# Nanobody swaps against an EthD domain-containing protein

Target, an EthD domain-containing protein from Herpotrichiellaceae: MHTTFAFLVKQPHLSTQEFITYYETKHIPMINRLAGPENQPLVYKRRYTHRDDPAFVFVTASVDASGAPVSTTTGSHGDDGATAHGSKVEAHPGNIDFDVMTEIGFADKEGKARWLAALYQGENAKLVMEDEARFIWRERTRAVVVEEFVSFG

Starting nanobody, numbered sequentially like the target: QVQLQESGGGLVQAGGSLRLSCAASGRISDDFAIGWFRKAPGKEREFVAAIFLDVGVTYYADSVKGRFAFSRDNAKNTVYLQMNSLKPEDTAVYYCVAGNGFFFASPDEKDWKYWGQGTQVTVSS

Backbone model:
Amino acid sequence: MHTTFAFLVKQPHLSTQEFITYYETKHIPMINRLAGPENQPLVYKRRYTHRDDPAFVFVTASVDASGAPVSTTTGSHGDDGATAHGSKVEAHPGNIDFDVMTEIGFADKEGKARWLAALYQGENAKLVMEDEARFIWRERTRAVVVEEFVSFG
Amino acid sequence: QVQLQESGGGLVQAGGSLRLSCAASGRISDDFAIGWFRKAPGKEREFVAAIFLDVGVTYYADSVKGRFAFSRDNAKNTVYLQMNSLKPEDTAVYYCVAGNGFFFASPDEKDWKYWGQGTQVTVSS
């Protein structure tokens, strides 16, 4: 199994839902068409972090090293009612800095090579790069080939 | 981080050949692409070619396809660009570039994080 993970960052002006909708309903179908049925990956999964959603950032943004809430108020009980302005929303070291983790798996390196060759032949590379630019902040994209270990399947 | 060092530029007659080298120092993983941009006098930088280090897949701009070819030194973190059938319009400063390998035959300069200092190629008629 030859597996690559890509860590994509959405264009800043998109909501998380707009990003997901475009990737799932426009970009993925286009990639599959351009690659062709013989060159499909064995695994092609997207896992979205929802990092713009406050309900999903509770682990990294809300507590100090002791597990206590990080204070965002201005002091005593005389809060001025502007609860958002004192928020500690700035990144901690190790903040989630991507909007989706895309897993792409092939039987071997040659399967990946065929998939990439199909995406880059003729006018396909231009179509892919133009479409990515509509929703991905490409210069912040990172990818890694991984070694996988599995317990109980 | 990655540092890139180009070499192999020079002066050559039209129809001649040159081989550019790009040596990478620092950490290079299989998830990188290496590529070339060029800057001709009075023109914007343009994409020339890229290779995905993981699988060896190459991509060439139409203006150089069939004339330029990548190769690698198995013993080094070095890629080569063999440039054959050179034309006066190939005259430019050539920059080695590196970036994320997965989306990376990009004509957009911003997609390439690491840049060499450039090597001059001059093709006389």

Every structure here was computed, and every rise, fall or tie in affinity is an estimate rather than a measurement.

## Valine 55 to tryptophan, phenylalanine 103 to histidine, aspartate 111 to glutamine

The binder's Val55 touched target Lys112 and Ala113, Phe103 touched Glu132 and Thr141, and Asp111 formed a salt bridge with Arg138. Predicted affinity was far lower than for the starting design. The mutant could not be placed reliably, leaving the cause unresolved.

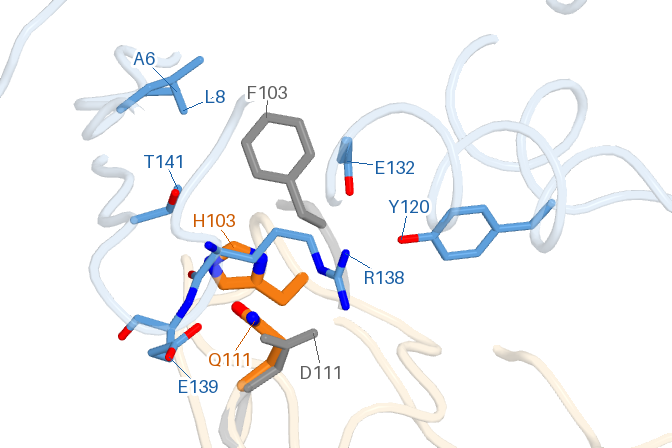
Positions 103 and 111 as histidine and glutamine, laid onto the earlier pose near target Glu132 and Arg138 (old side chains gray, new orange, target blue). Each close-up shows one of several predicted models, with close polar atoms joined by dashes; the text goes by what most predictions agree on, which may be fewer bonds.

## Aspartate 31 to asparagine, serine 106 to lysine

Asp31 rested on target Val144, while Ser106 grazed Met129 and Arg138. The mutant had lower predicted affinity. Asn31 hydrogen-bonded to the target's Val145 backbone, and Lys106 paired with Glu132. Lys106 also pressed on Arg138, so repulsion may have outweighed those gains.

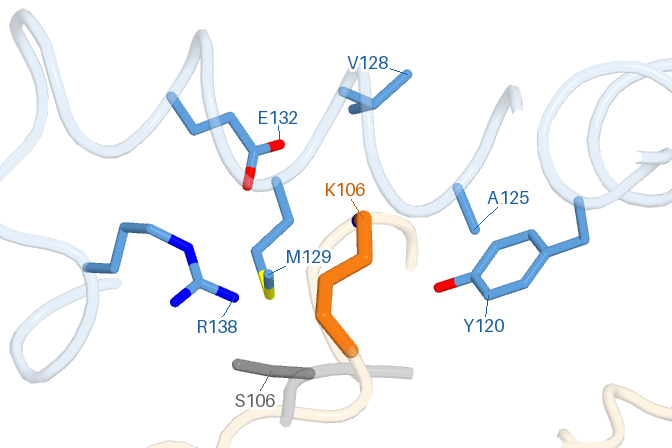
Serine 106 to lysine, with target Met129, Glu132 and Arg138.

## Phenylalanine 104 to aspartate, proline 107 to asparagine

The binder's Phe104 made a backbone hydrogen bond to target Tyr120, and Pro107 lay against Met129. Predicted affinity came out much lower. No trustworthy pose emerged, but polar side chains plausibly suited this hydrophobic patch poorly.

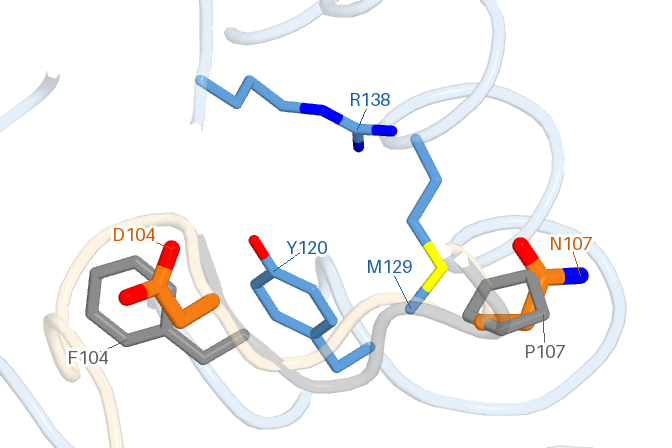
Phenylalanine 104 to aspartate and proline 107 to asparagine, with target Tyr120 and Met129.

## Tyrosine 59 to phenylalanine, alanine 105 to proline

Tyr59 touched target Tyr120 and Ala125, and Ala105 met Tyr120 through packing and a backbone hydrogen bond. These swaps gave lower predicted affinity. Both new residues still touched Tyr120, but the Ala125 contact and the hydrogen bond disappeared. Proline lacks a backbone NH, which may explain the lost bond.

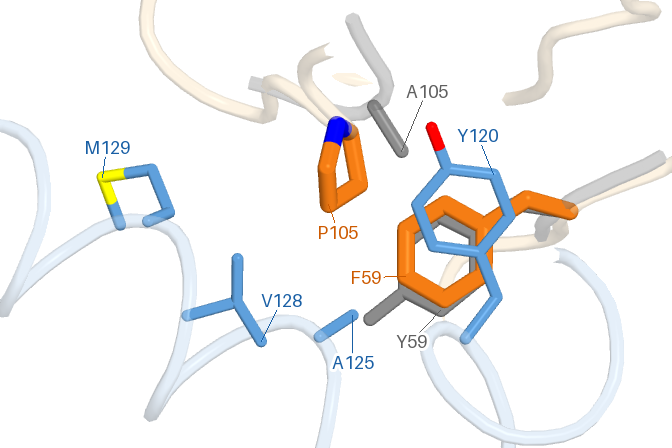
Tyrosine 59 to phenylalanine and alanine 105 to proline, with target Tyr120 and Ala125.

## Aspartate 54 to leucine, asparagine 100 to glutamine, aspartate 111 to glutamate

Asp54 hydrogen-bonded to target His2 and formed a salt bridge with Lys112. Asn100 brushed target Thr141 through Ala143, and Asp111 paired with Arg138. Predicted affinity was far lower, and the pose was uncertain. Leucine can make neither of Asp54's polar bonds, one possible cause.

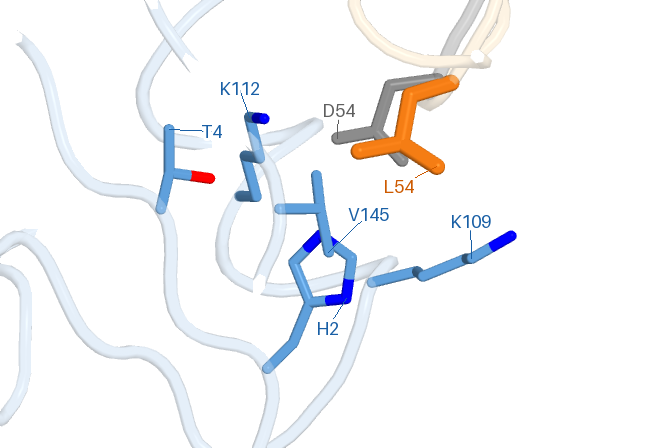
Aspartate 54 to leucine, laid onto the earlier pose near target His2 and Lys112.

## Aspartate 31 to serine, phenylalanine 104 to methionine, alanine 105 to isoleucine

Asp31 touched target Val144, while the backbones of Phe104 and Ala105 bonded to Tyr120. Predicted affinity was far higher, making this mutant the best design so far. Ser31 only skimmed the target, but Met104 settled against Arg138 and Thr141. Ile105 packed on Tyr120 and made a backbone hydrogen bond to Arg138, and the binder's Tyr59 reached Met129. Better nonpolar packing by the CDR3 loop may have helped, though no swap was isolated.

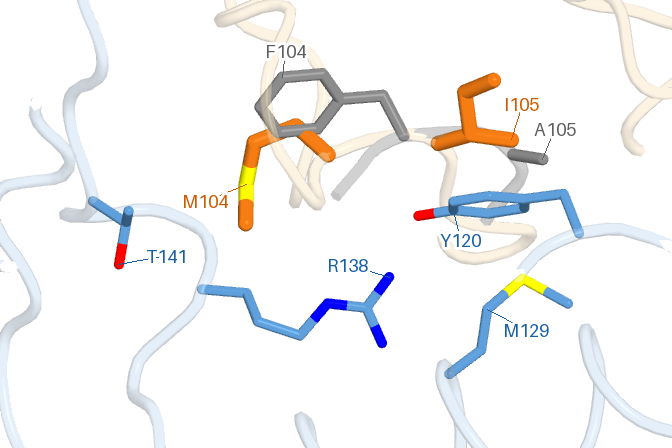
Phenylalanine 104 to methionine and alanine 105 to isoleucine, with target Tyr120, Arg138 and Thr141.

## Phenylalanine 32 to tyrosine, aspartate 108 to arginine

Neither binder residue had a steady target contact. The mutant showed higher predicted affinity and became the best design so far. Tyr32 stayed clear, while Arg108 formed a salt bridge with target Glu139, perhaps outweighing its nearness to the like-charged Arg138. The binder's Phe103 gained contacts with target Ile31, Leu116 and Leu119, although Met104 lost Arg138 and Thr141.

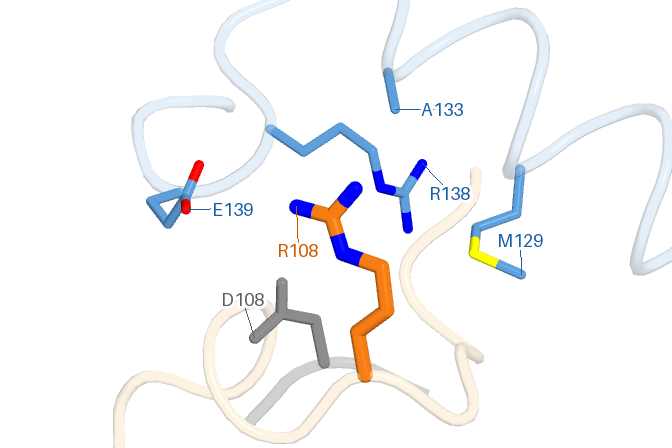
Aspartate 108 to arginine, with target Arg138 and Glu139.

## Aspartate 54 to tyrosine, proline 107 to tryptophan, aspartate 111 to tryptophan

Asp54 bonded to target His2 and Lys112, Pro107 touched Met129, and Asp111 paired with Arg138. The swaps left predicted affinity much lower, with no dependable pose. Bulky rings may have crowded the interface while removing its salt bridges to Lys112 and Arg138.

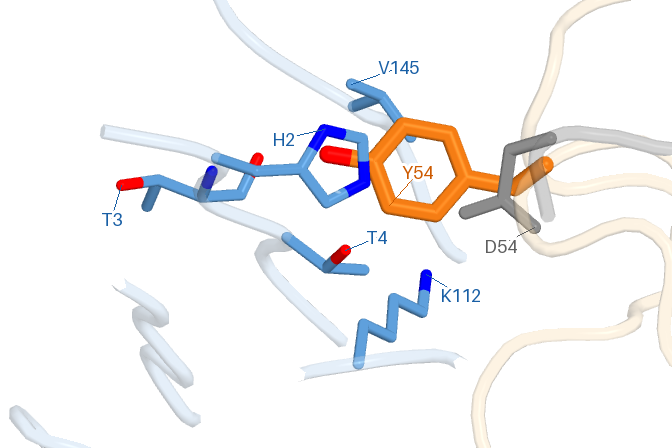
Aspartate 54 to tyrosine, laid onto the earlier pose near target His2, Lys112 and Val145.

## Aspartate 54 to leucine, isoleucine 105 to methionine

Asp54 engaged target His2, Lys112 and Val145, and Ile105 sat against Tyr120. Predicted affinity was far lower than for the best design so far. The pose was unresolved, as with the earlier Leu54 mutant, casting suspicion on the missing carboxylate without clearing Met105.

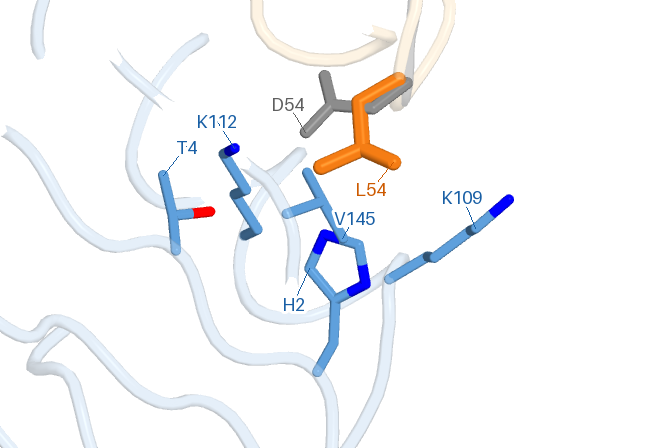
Aspartate 54 to leucine, laid onto the earlier pose beside target His2, Lys112 and Val145.

## Alanine 33 to threonine, phenylalanine 102 to alanine

Ala33 had no stable contact, whereas Phe102 packed against target Thr4, Ala6, Ile104 and Trp115. Higher predicted affinity made this mutant the best design so far. Thr33 remained off the target, and Ala102 made a backbone hydrogen bond to Lys112. The binder's Ser31 and Asn100 gained bonds to the backbones of target Val145 and Ala143, while Phe103 lost its recently gained contacts. Removing the ring may have let the loops sit closer to the target strand, though Thr33 could have contributed.

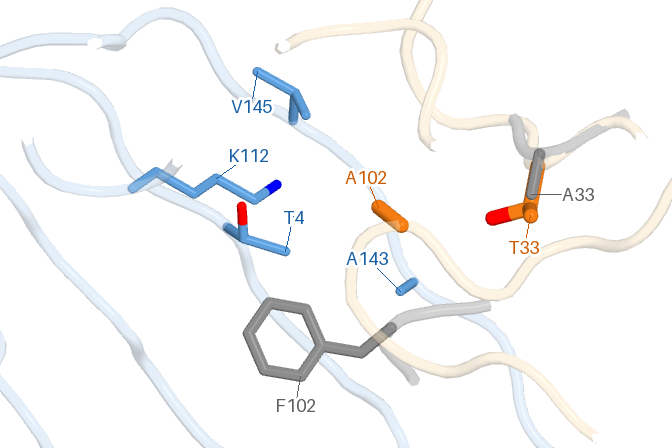
Alanine 33 to threonine and phenylalanine 102 to alanine, with the old binder laid onto the new pose near target Thr4, Lys112 and Ala143.

## Aspartate 54 to glutamate, isoleucine 105 to leucine

Asp54 contacted target His2, Lys112 and Val145, and Ile105 packed on Tyr120. Despite the similar chemistry, predicted affinity was lower. Glu54 kept both polar bonds and Leu105 kept Tyr120, but the binder's Ser31 lost target Val144 and Val145. The longer acid may have nudged the binder off that strand.

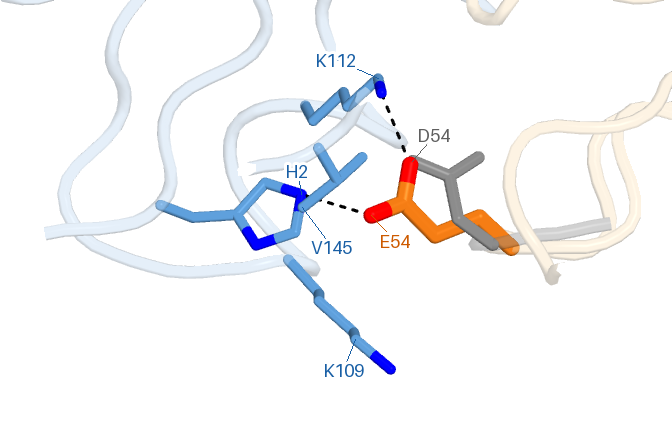
Aspartate 54 to glutamate, with target His2, Lys109 and Lys112.

## Asparagine 100 to tryptophan, lysine 110 to asparagine

Asn100 touched target Arg142 and bonded backbone to backbone with Ala143, while Lys110 formed a salt bridge with Glu139. Predicted affinity was essentially unchanged, and the swaps were not kept. Trp100 preserved both contacts, as suits a main-chain interaction. Asn110 gave up the salt bridge, which was either dispensable or offset elsewhere.

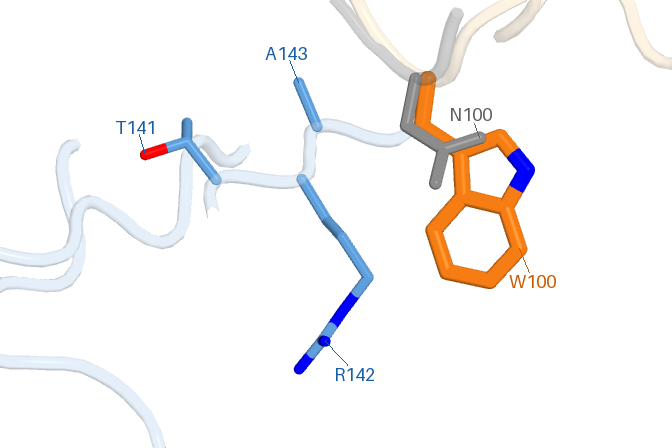
Asparagine 100 to tryptophan, with target Arg142 and Ala143.

## Aspartate 54 to histidine, valine 57 to leucine

Asp54 bonded to target His2 and Lys112, and Val57 lay on Ala113 and Leu116. This mutant had far lower predicted affinity. His54 merely touched Lys112, Leu57 traded Ala113 for Ala117, and the binder's Ser31 again left the target strand. Losing the acid's bonds probably contributed.

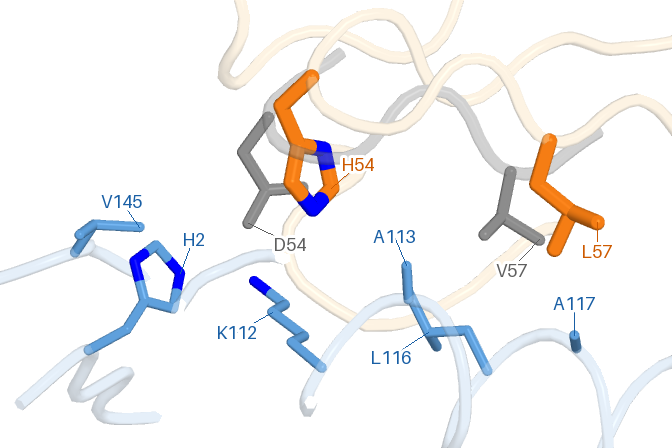
Aspartate 54 to histidine and valine 57 to leucine, with target His2, Lys112 and Leu116.

## Serine 29 to asparagine, valine 55 to threonine

Ser29 had no lasting contact, and Val55 touched target Lys109, Lys112 and Ala113. Predicted affinity stayed about level, so the best design so far stood. Asn29 remained free, and Thr55 exchanged target Lys109 for Leu116. Threonine's valine-like shape likely preserved the fit.

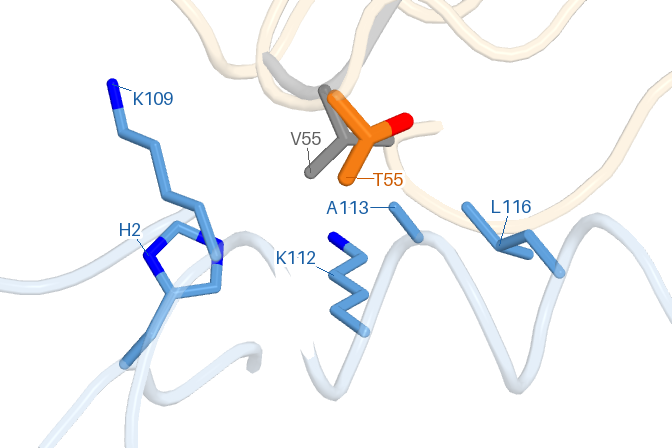
Valine 55 to threonine, with target Lys112, Ala113 and Leu116.

## Valine 57 to glutamate, tyrosine 59 to leucine, serine 106 to threonine

Val57 touched target Ala113 and Leu116, Tyr59 spanned Tyr120, Ala125 and Met129, and Ser106 grazed Met129 and Arg138. Much lower predicted affinity followed. Glu57 lay against target Leu116 and Ala117, Leu59 reached only Tyr120, and Thr106 packed on Met129. A charge on a nonpolar surface and the lost ring were both plausible costs.

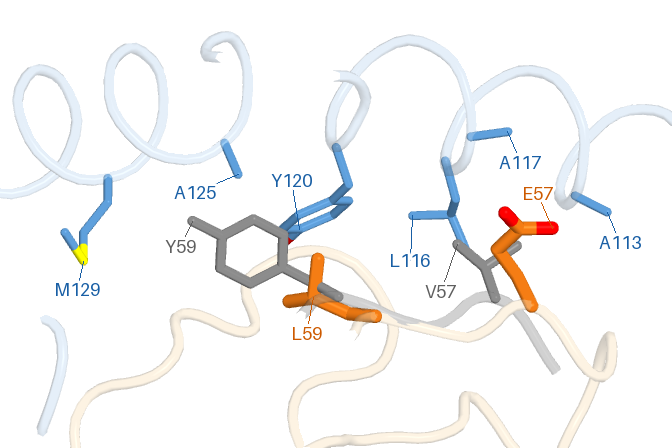
Valine 57 to glutamate and tyrosine 59 to leucine, with target Leu116, Tyr120 and Met129.

## Aspartate 54 to tyrosine, tyrosine 59 to phenylalanine, aspartate 111 to glutamate

Asp54 bonded to target His2 and Lys112, Tyr59 covered Tyr120, Ala125 and Met129, and Asp111 touched Arg138. Predicted affinity was far lower. Phe59 kept its packing and Glu111 paired with target Arg138, but Tyr54 shifted to Lys109, losing the Lys112 salt bridge. The binder's Ser31 also lost its strand contacts, so position 54 seemed the likeliest cause.

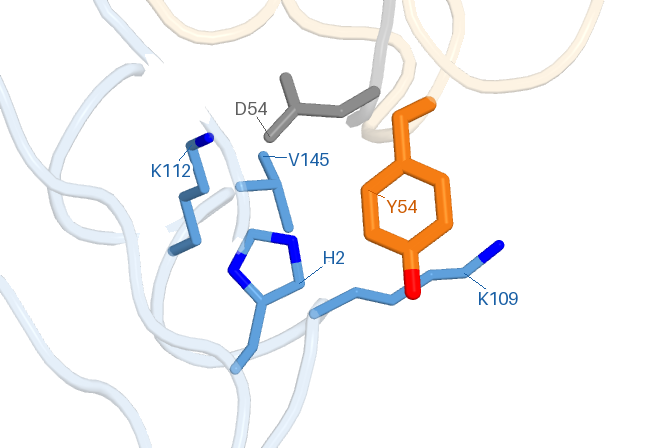
Aspartate 54 to tyrosine, with target His2, Lys109 and Lys112.

## The final design

The best design overall carried Ser31, Tyr32, Thr33, Ala102, Met104, Ile105 and Arg108. Its modelled interface was confident, and its predicted affinity was far higher than at the start.

Final sequence: QVQLQESGGGLVQAGGSLRLSCAASGRISDSYTIGWFRKAPGKEREFVAAIFLDVGVTYYADSVKGRFAFSRDNAKNTVYLQMNSLKPEDTAVYYCVAGNGAFMISPREKDWKYWGQGTQVTVSS

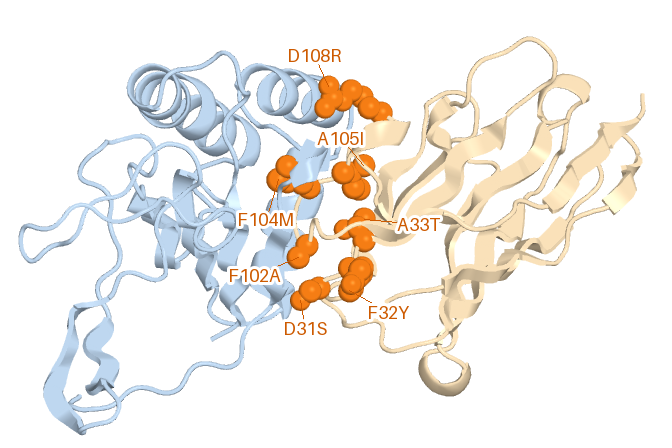
The whole final complex, with the target pale blue, the binder pale orange and the side chains that differ from the start as orange spheres.

## What the target wants

The predictions favored a short acid at binder position 54, facing target His2 and Lys112. Every mutant replacing Asp54 fared worse, though each carried other swaps.

Along the target's helices, they favored compact side chains at binder positions 55 and 57, with Phe52, Tyr59, Ile105 and Pro107 covering target Leu116, Tyr120 and Met129. The binder's Phe103 packed on target Ala6, Ile104 and Trp115, and Met104 on Glu132, Ile136 and Arg138. Small residues at binder positions 31 and 102 accompanied hydrogen bonds to the target's Ala143 to Val145 strand, and Arg108 complemented target Glu139.

The predictions argued against charge at binder positions 57 and 104, proline at 105, lysine at 106 and bulky rings at 54, 55, 107 and 111, although all these lessons came from combined swaps.